# Fitting an antibody to a histidine kinase domain

The surface covered by this antibody was a stretch of helix, a short loop and the start of another helix, where exposed methionine and isoleucine side chains lay among charged ones. It belonged to a histidine kinase dimerization/phospho-acceptor domain-containing protein from Ruminococcus gnavus. All structures and binding effects described here were predicted by computer, and none was measured in a laboratory.

The target sequence: MGHIDELNKQRQHFFATASHELKTPITIIKGQVESMIMEIGRYKDTRRILPETLKEIENMEQLVKEILSISKLEMNTTQYGTPLLVPNWG

The starting antibody Fv: VH: QVQLQQSGPGLVKPSQTLSLTCAISGDSVTASLTVWNWIRQSPSRGLEWLGRIDYDGKWGNDYALSVKSRITINPDTSKNQFSLQLNSVTPEDTAVYYCARVAIEDGTVFVIWGQGTLVTVSS VL: DIQMTQSPSSLSASVGDRVTITCRASQTIGLKLAWYQQKPGKAPKLLIYAISTLASGVPSRFSGSGSGTDFTLTISSLQPEDFATYYCQQVKPPSTFGQGTKVEIK

This is the structural model for those sequences.
Amino acid sequence: MGHIDELNKQRQHFFATASHELKTPITIIKGQVESMIMEIGRYKDTRRILPETLKEIENMEQLVKEILSISKLEMNTTQYGTPLLVPNWG
Amino acid sequence: QVQLQQSGPGLVKPSQTLSLTCAISGDSVTASLTVWNWIRQSPSRGLEWLGRIDYDGKWGNDYALSVKSRITINPDTSKNQFSLQLNSVTPEDTAVYYCARVAIEDGTVFVIWGQGTLVTVSS
Amino acid sequence: DIQMTQSPSSLSASVGDRVTITCRASQTIGLKLAWYQQKPGKAPKLLIYAISTLASGVPSRFSGSGSGTDFTLTISSLQPEDFATYYCQQVKPPSTFGQGTKVEIK
């Protein structure tokens, strides 16, 4: 398998993983917001619930920062060409 | 699949109590993030929300202001049902009555209606 | 009590037409707006909730928009199965419905 084919497989797997990891906090936040809109049970008191929603937004923000950091490293390696056959002697 | 089956009399005399039952299959009346509604529809009033109940460790209710003094919506967990009682009915209460489930599942809102029951209030 | 006023009360349209229905709330309601479709002899069916979110299984030709007190349901290309009555609903208890808009074949 060629080098370009292997990089494309790694890129595809990275995007699939990142998409999956982001789906969970999005689903939680959507459910919390929809429950506040419909004023279900404890969600009638939005002042008590909003800190929970903010915490989920912060968790999602941290995950996005981690994904971007990994994506930037992957792009830099790909942008500069050949595999790192030489610098990794150590 | 969740289904709602309504039952109750279709004719009620003025001043009496209208009573309807909504039987639930495929879900529990105590399901989380779920509200159980009664709604009615008539040519003169259109669609009219009457009230709802929900369970979140305890039962809550909300009722429309127009019927708040006369309405009760109760769960029956042993039969997995919820009911509508509307006291002191008049001909203005003649309508098709619906029960409806509104639930949030996996961040998505789903709404399921019962089949509807025509209730006529007449002498 | 929050009044919901729909317009028009009825309209005639042909298959393929773009149809718009408006709904006005007597006060601001945030995201607490839903749209329903009802055919004769049937219970209403949810089309849109939270102003613009399509319910599961609803065709993409349906869309919702608006904010504050003014809201719109749009059908981009009317289909034969879309001839029905449409209702808006504000969902904050005590909830209220608009009076309905009947969409008829021209």

HC and LC mark the antibody's heavy and light chains, and residues without either label are the target's. Numbering runs sequentially along each chain and follows no antibody scheme. Each step modified the current lead, the best design up to that point.

1. The first change was G to L at HC position 107, in CDR-H3, where the glycine only grazed the target's T27, K30, G31 and E34. The variant was predicted to bind more weakly and was dropped. It could not be placed reliably on the target, perhaps because a leucine had too little room so near the helix.

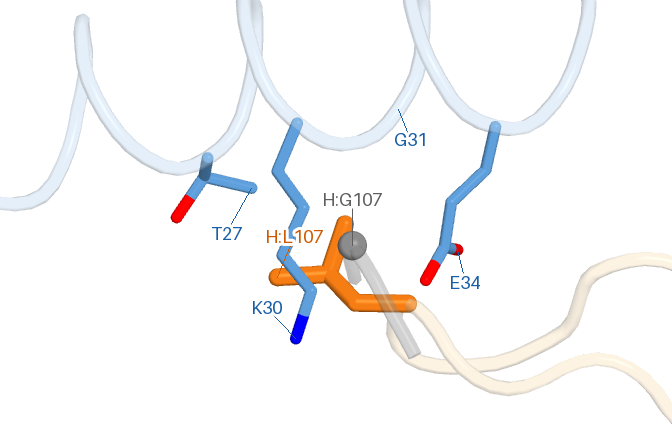
G to L at HC position 107, with the old residue in gray, the new one in orange and target T27, K30, G31 and E34 in blue. Here and below, any dashes link polar atoms that lie close in one sampled model; some don't hold up in repeat predictions, and the text doesn't count them.

2. In CDR-L2, A to L at LC position 50 enlarged a residue that brushed I37. The result was a predicted loss, so the alanine stayed. The leucine packed against I37, but HC V109 and LC Y49 lost their contacts with E34, including a hydrogen bond. The added packing probably did not repay that cost.

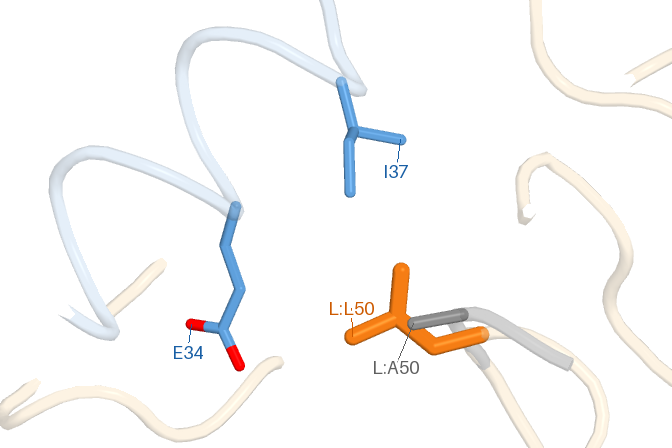
A to L at LC position 50, with target E34 and I37.

3. This step paired V to H at HC position 109 with K to L at LC position 32. The CDR-H3 valine had rested against E34, while the CDR-L1 lysine touched I37 and formed a salt bridge with E39. The pair was predicted to weaken binding and was discarded. No dependable bound structure emerged. Leucine cannot form that salt bridge, though the histidine may also have mattered.

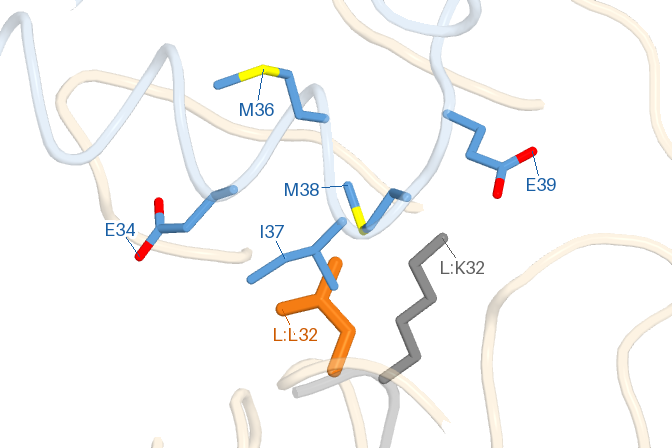
K to L at LC position 32, overlaid on the earlier design's pose, with target E34, I37 and E39.

4. G to T at HC position 107 put a small, branched side chain where glycine had skimmed the helix. This was predicted to weaken binding, and the current lead stood. The threonine packed against T27 and K30, and the LC gained contacts with I37, M38 and E39. However, HC R52, HC V102 and HC I104 all lost contacts with M38, suggesting that the side chain shifted how the antibody sat.

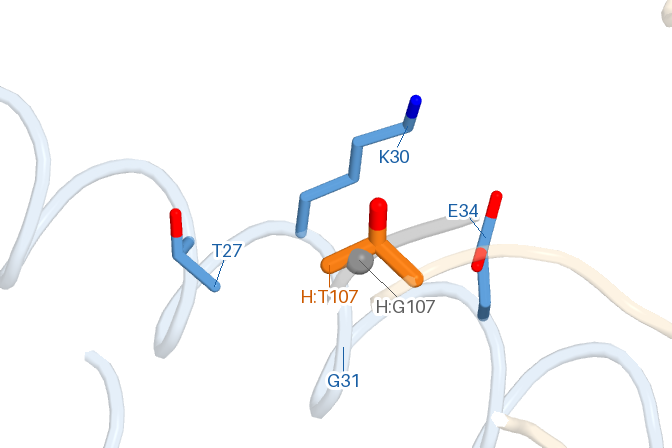
G to T at HC position 107, beside target T27, K30, G31 and E34.

5. Next came G to F at HC position 107, close to the helix, and K to H at LC position 32, the partner of I37 and E39. A large predicted loss ruled the pair out. The binding geometry was uncertain, leaving crowding by the phenyl ring and a missing salt bridge as plausible causes.

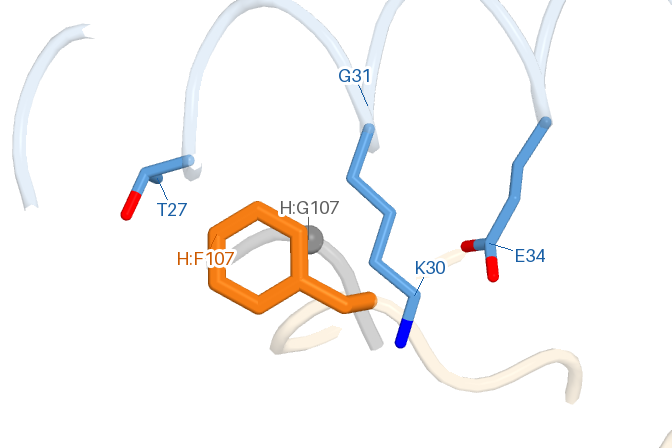
G to F at HC position 107, with target T27, K30, G31 and E34.

6. Two CDR-H2 changes came together: R to E at HC position 52 and D to Y at HC position 56. The arginine had hydrogen-bonded to the backbone of M38 and E39, while the aspartate touched G41 and bonded to the backbone of R42. Predicted to bind far more weakly, the variant was set aside. It had no convincing placement. Glutamate cannot donate hydrogen bonds as arginine does, which may explain part of the loss.

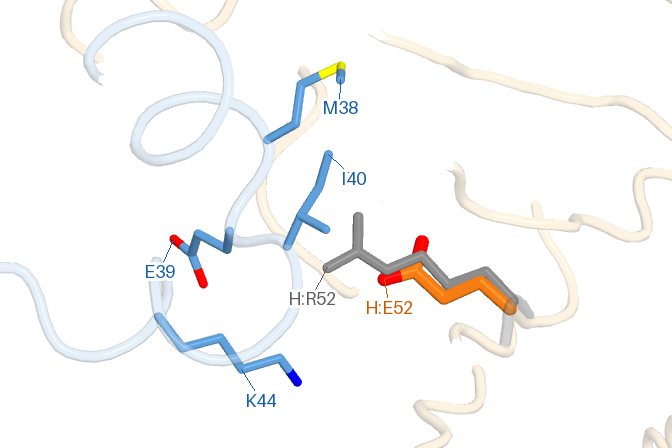
R to E at HC position 52, overlaid on the earlier design's pose, with target M38, E39, I40 and K44.

7. D to Q at HC position 106 removed a CDR-H3 charge that only just reached T27. Predicted binding was about the same, and the change was not kept. The glutamine stayed equally peripheral, although the HC G107 backbone gained a hydrogen bond to K30. The charge seemed to matter little.

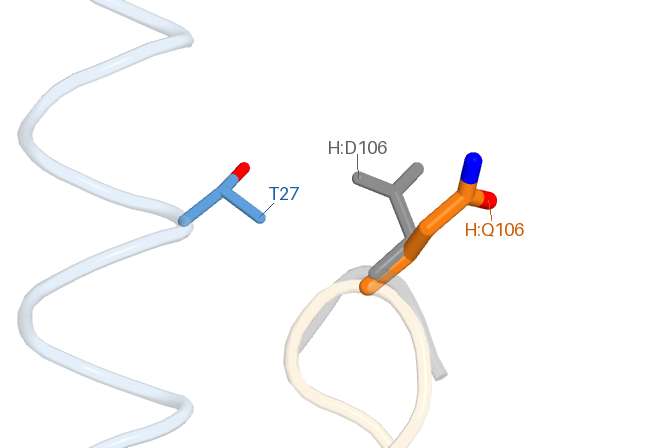
D to Q at HC position 106, near target T27.

8. Also in CDR-H3, I to W at HC position 104 accompanied T to P at HC position 108. The isoleucine had lain across E34, S35 and M38, and the threonine lightly touched E34. The pair was predicted to weaken binding greatly and was dropped. No trustworthy complex resulted. The tryptophan may have been too bulky, or the proline may have distorted the loop.

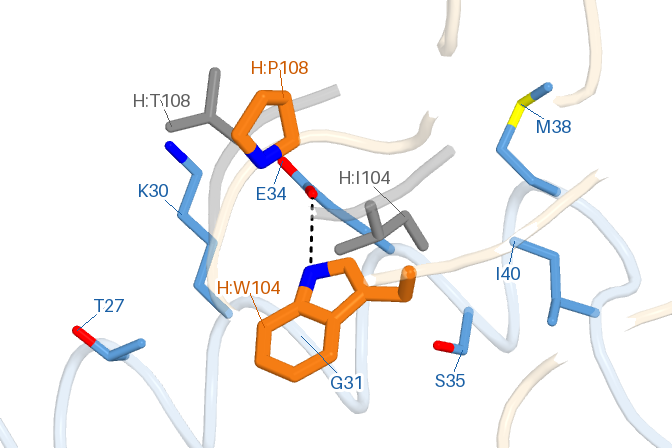
I to W at HC position 104 and T to P at HC position 108, with target residues including E34, S35 and M38.

9. D to G at HC position 106 removed the side chain that grazed T27. Predicted binding hardly moved, so the starting design remained the current lead. The glycine still grazed T27. HC V102 and HC I104 lost their packing with M38, but LC V91 picked it up, and contacts formed with K30 and E39. These shifts may have cancelled out.

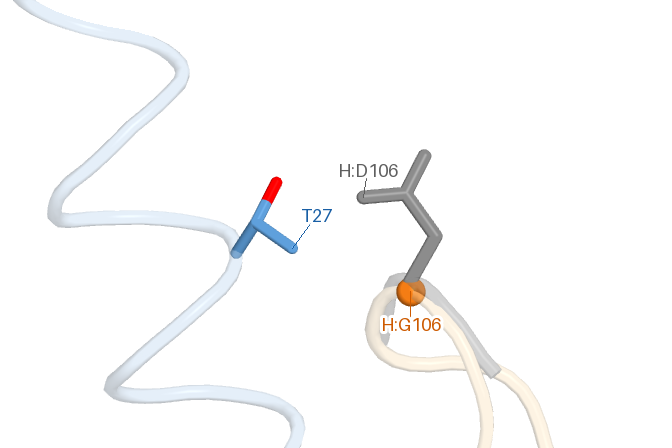
D to G at HC position 106, near target T27.

10. In CDR-H1, V to A at HC position 35 trimmed a side chain that sat against I40. The variant was predicted to bind more tightly and became the current lead. The alanine still touched I40, while HC D54 gained packing with I40, HC D56 with R42 and HC I104 with G31, although HC V102 eased off M38. A smaller residue probably let the target's loop settle closer.

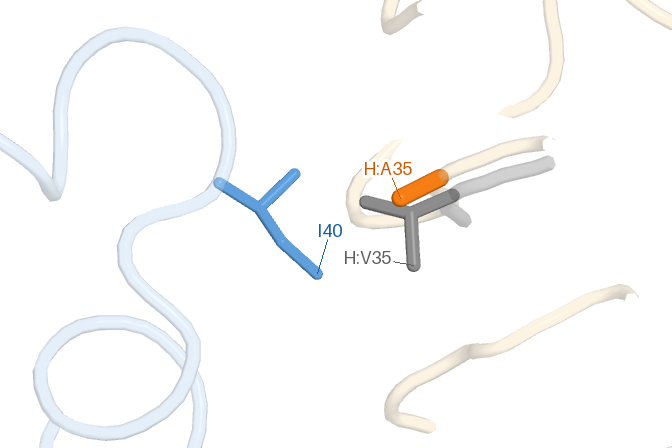
V to A at HC position 35, beside target I40.

11. I to F at HC position 104 replaced a residue now packed against G31, E34, S35 and M38. The predicted loss was large, and the isoleucine stayed. Contacts could not be assigned with confidence. As with the earlier tryptophan, a rigid aromatic ring may have fitted poorly against this face of the helix.

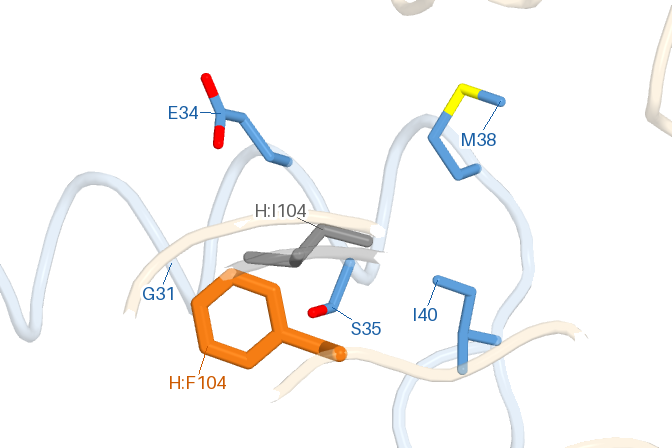
I to F at HC position 104, with target G31, E34, S35, M38 and I40.

12. This step combined D to E at HC position 106 with G to V at HC position 107. The aspartate had brushed T27, and the glycine's backbone bonded to K30 in the current lead. The variant was predicted to bind far more weakly and was discarded. The glutamate grazed T27 and G31, while the valine kept the bond and packed against T27 and K30. Elsewhere, HC D54 gained a salt bridge with K44 and HC I104 left G31. These contacts did not explain so large a loss, but the loop may have needed glycine's flexibility.

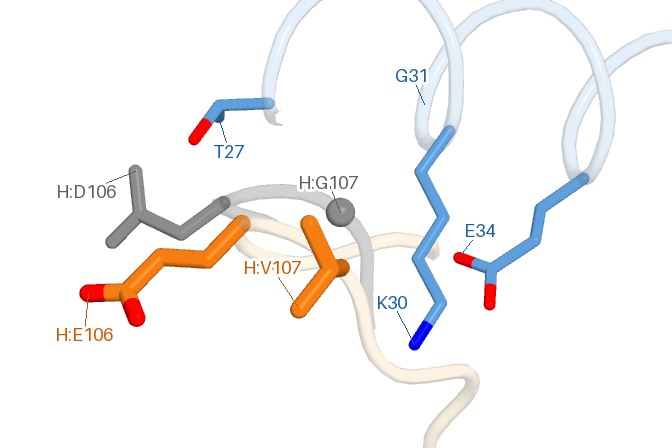
D to E at HC position 106 and G to V at HC position 107, with target T27, K30, G31 and E34.

13. D to Y at HC position 56 was tried with G to Q at HC position 107. The aspartate had contacted G41 and R42, and the glycine had bonded to K30. Together they were predicted to weaken binding sharply, and neither was kept. The tyrosine retained the packing and the glutamine met T27 and K30, but both positions lost their hydrogen bonds. Packing with G31, E34 and I40 also disappeared, suggesting a wider disturbance.

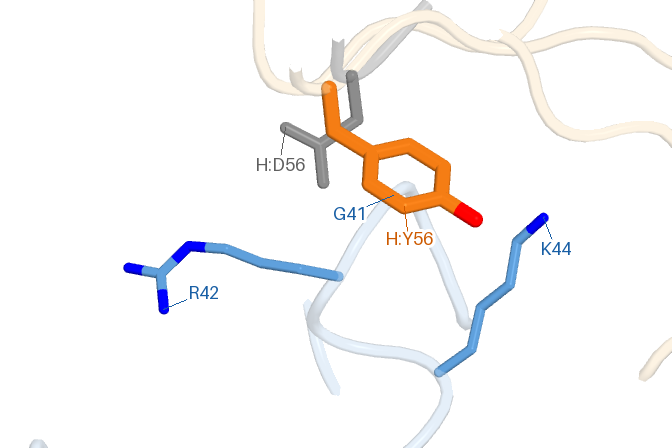
D to Y at HC position 56, with target G41, R42 and K44.

14. L to Q at HC position 33, in CDR-H1, came with P to Q at LC position 93, in CDR-L3. The leucine had leaned on Y43 and the proline on E39. A predicted gain made this the current lead. Both glutamines preserved that packing. HC Q33 added hydrogen bonds to S35 and Y43, the LC Q93 backbone bonded to E39, and HC D56 gained a salt bridge with R42. Either change could have helped, since leucine lacks a polar side chain and proline a backbone NH.

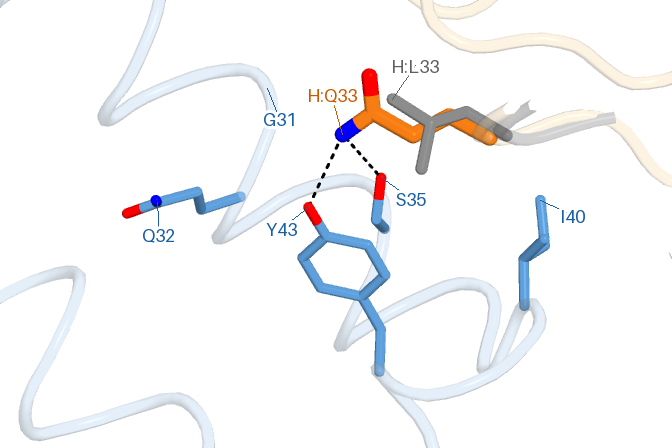
L to Q at HC position 33, with target residues including S35 and Y43.

15. In CDR-H2, R to W at HC position 52 was paired with N to S at HC position 61. The arginine had held the backbone of M38 and E39, while the asparagine scarcely reached K44. The outcome was a large predicted loss, leaving the current lead in place. No reliable arrangement was found. Losing the arginine's hydrogen bonds was a plausible cause, though the serine was not tested alone.

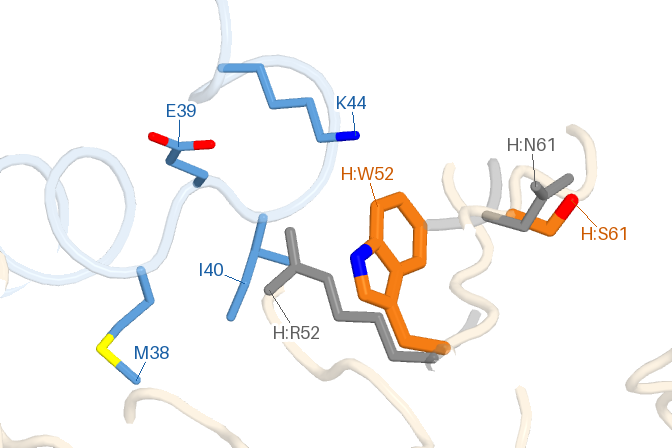
R to W at HC position 52 and N to S at HC position 61, overlaid on the earlier design's pose, with target M38, E39, I40 and K44.

16. D to E at HC position 56 and V to L at HC position 102 each added a carbon. The aspartate had touched G41 and held R42 by both backbone and side chain, while the CDR-H3 valine just brushed M38 and I40. The pair was predicted to strengthen binding and was carried forward. The glutamate lost the backbone bond but kept the salt bridge and reached Y43, and the leucine packed against M38. Their longer reach apparently outweighed the packing lost by HC A35 with I40 and by HC I104 with S35 and M38, though neither change was isolated.

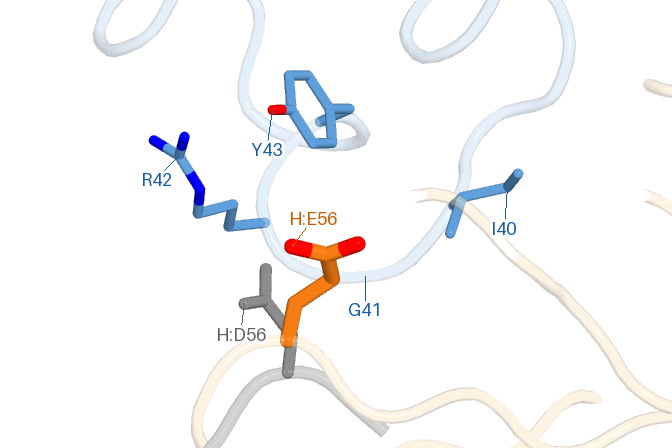
D to E at HC position 56, with target I40, G41, R42 and Y43.

17. R to P at HC position 52 replaced the arginine that bonded to the backbone of M38 and E39 and lay near the similarly charged K44. The variant was predicted to bind far more weakly and was dropped. The proline made no lasting contact, and packing with M38, I40 and G41 was lost elsewhere. The arginine's hydrogen bonds probably mattered more than any repulsion from K44.

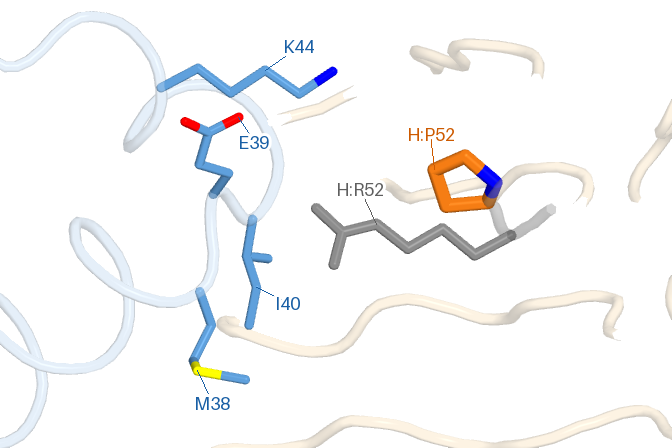
R to P at HC position 52, with target M38, E39, I40 and K44.

The best design came from step 16. It carried L to Q at position 33, V to A at position 35, D to E at position 56 and V to L at position 102 in the HC, plus P to Q at position 93 in the LC. It was predicted to bind far more tightly than the start, with moderate confidence in its modelled interface.

The final sequences: VH: QVQLQQSGPGLVKPSQTLSLTCAISGDSVTASQTAWNWIRQSPSRGLEWLGRIDYEGKWGNDYALSVKSRITINPDTSKNQFSLQLNSVTPEDTAVYYCARLAIEDGTVFVIWGQGTLVTVSS VL: DIQMTQSPSSLSASVGDRVTITCRASQTIGLKLAWYQQKPGKAPKLLIYAISTLASGVPSRFSGSGSGTDFTLTISSLQPEDFATYYCQQVKQPSTFGQGTKVEIK

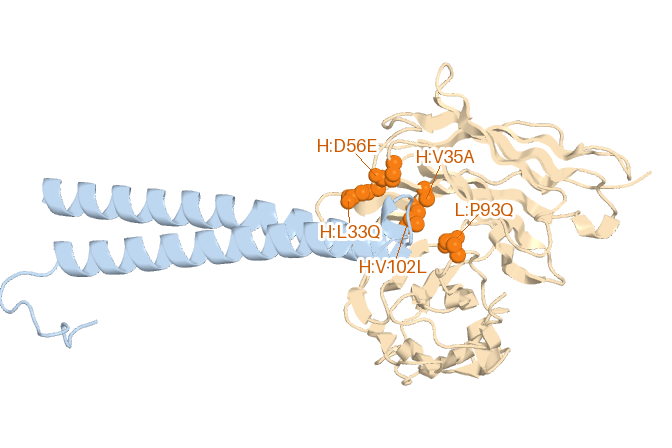
The whole final complex, with the target in pale blue, the antibody in pale orange and the side chains that differ from the start as orange spheres.

Around the target's loop, the predictions favored a polar grip: arginine at HC 52 for the backbone of M38 and E39, aspartate at HC 54 for the backbone of G41, and complementary charges from HC E56 to R42, HC D62 to K44 and LC K32 to E39. They preferred a small alanine at HC 35 and, as a pair, hydrogen-bonding glutamines at HC 33 and LC 93.

Along the helix, they favored moderately sized aliphatic side chains at HC 102, HC 104, HC 109, LC 31 and LC 91 to cover G31, E34, I37 and M38, with LC Y49 bonding to E34. HC 106 tolerated glutamine or glycine. They argued against replacing HC R52 or HC G107, putting an aromatic ring at HC 104, or adding bulk at the expense of existing contacts, as leucine did at LC 50.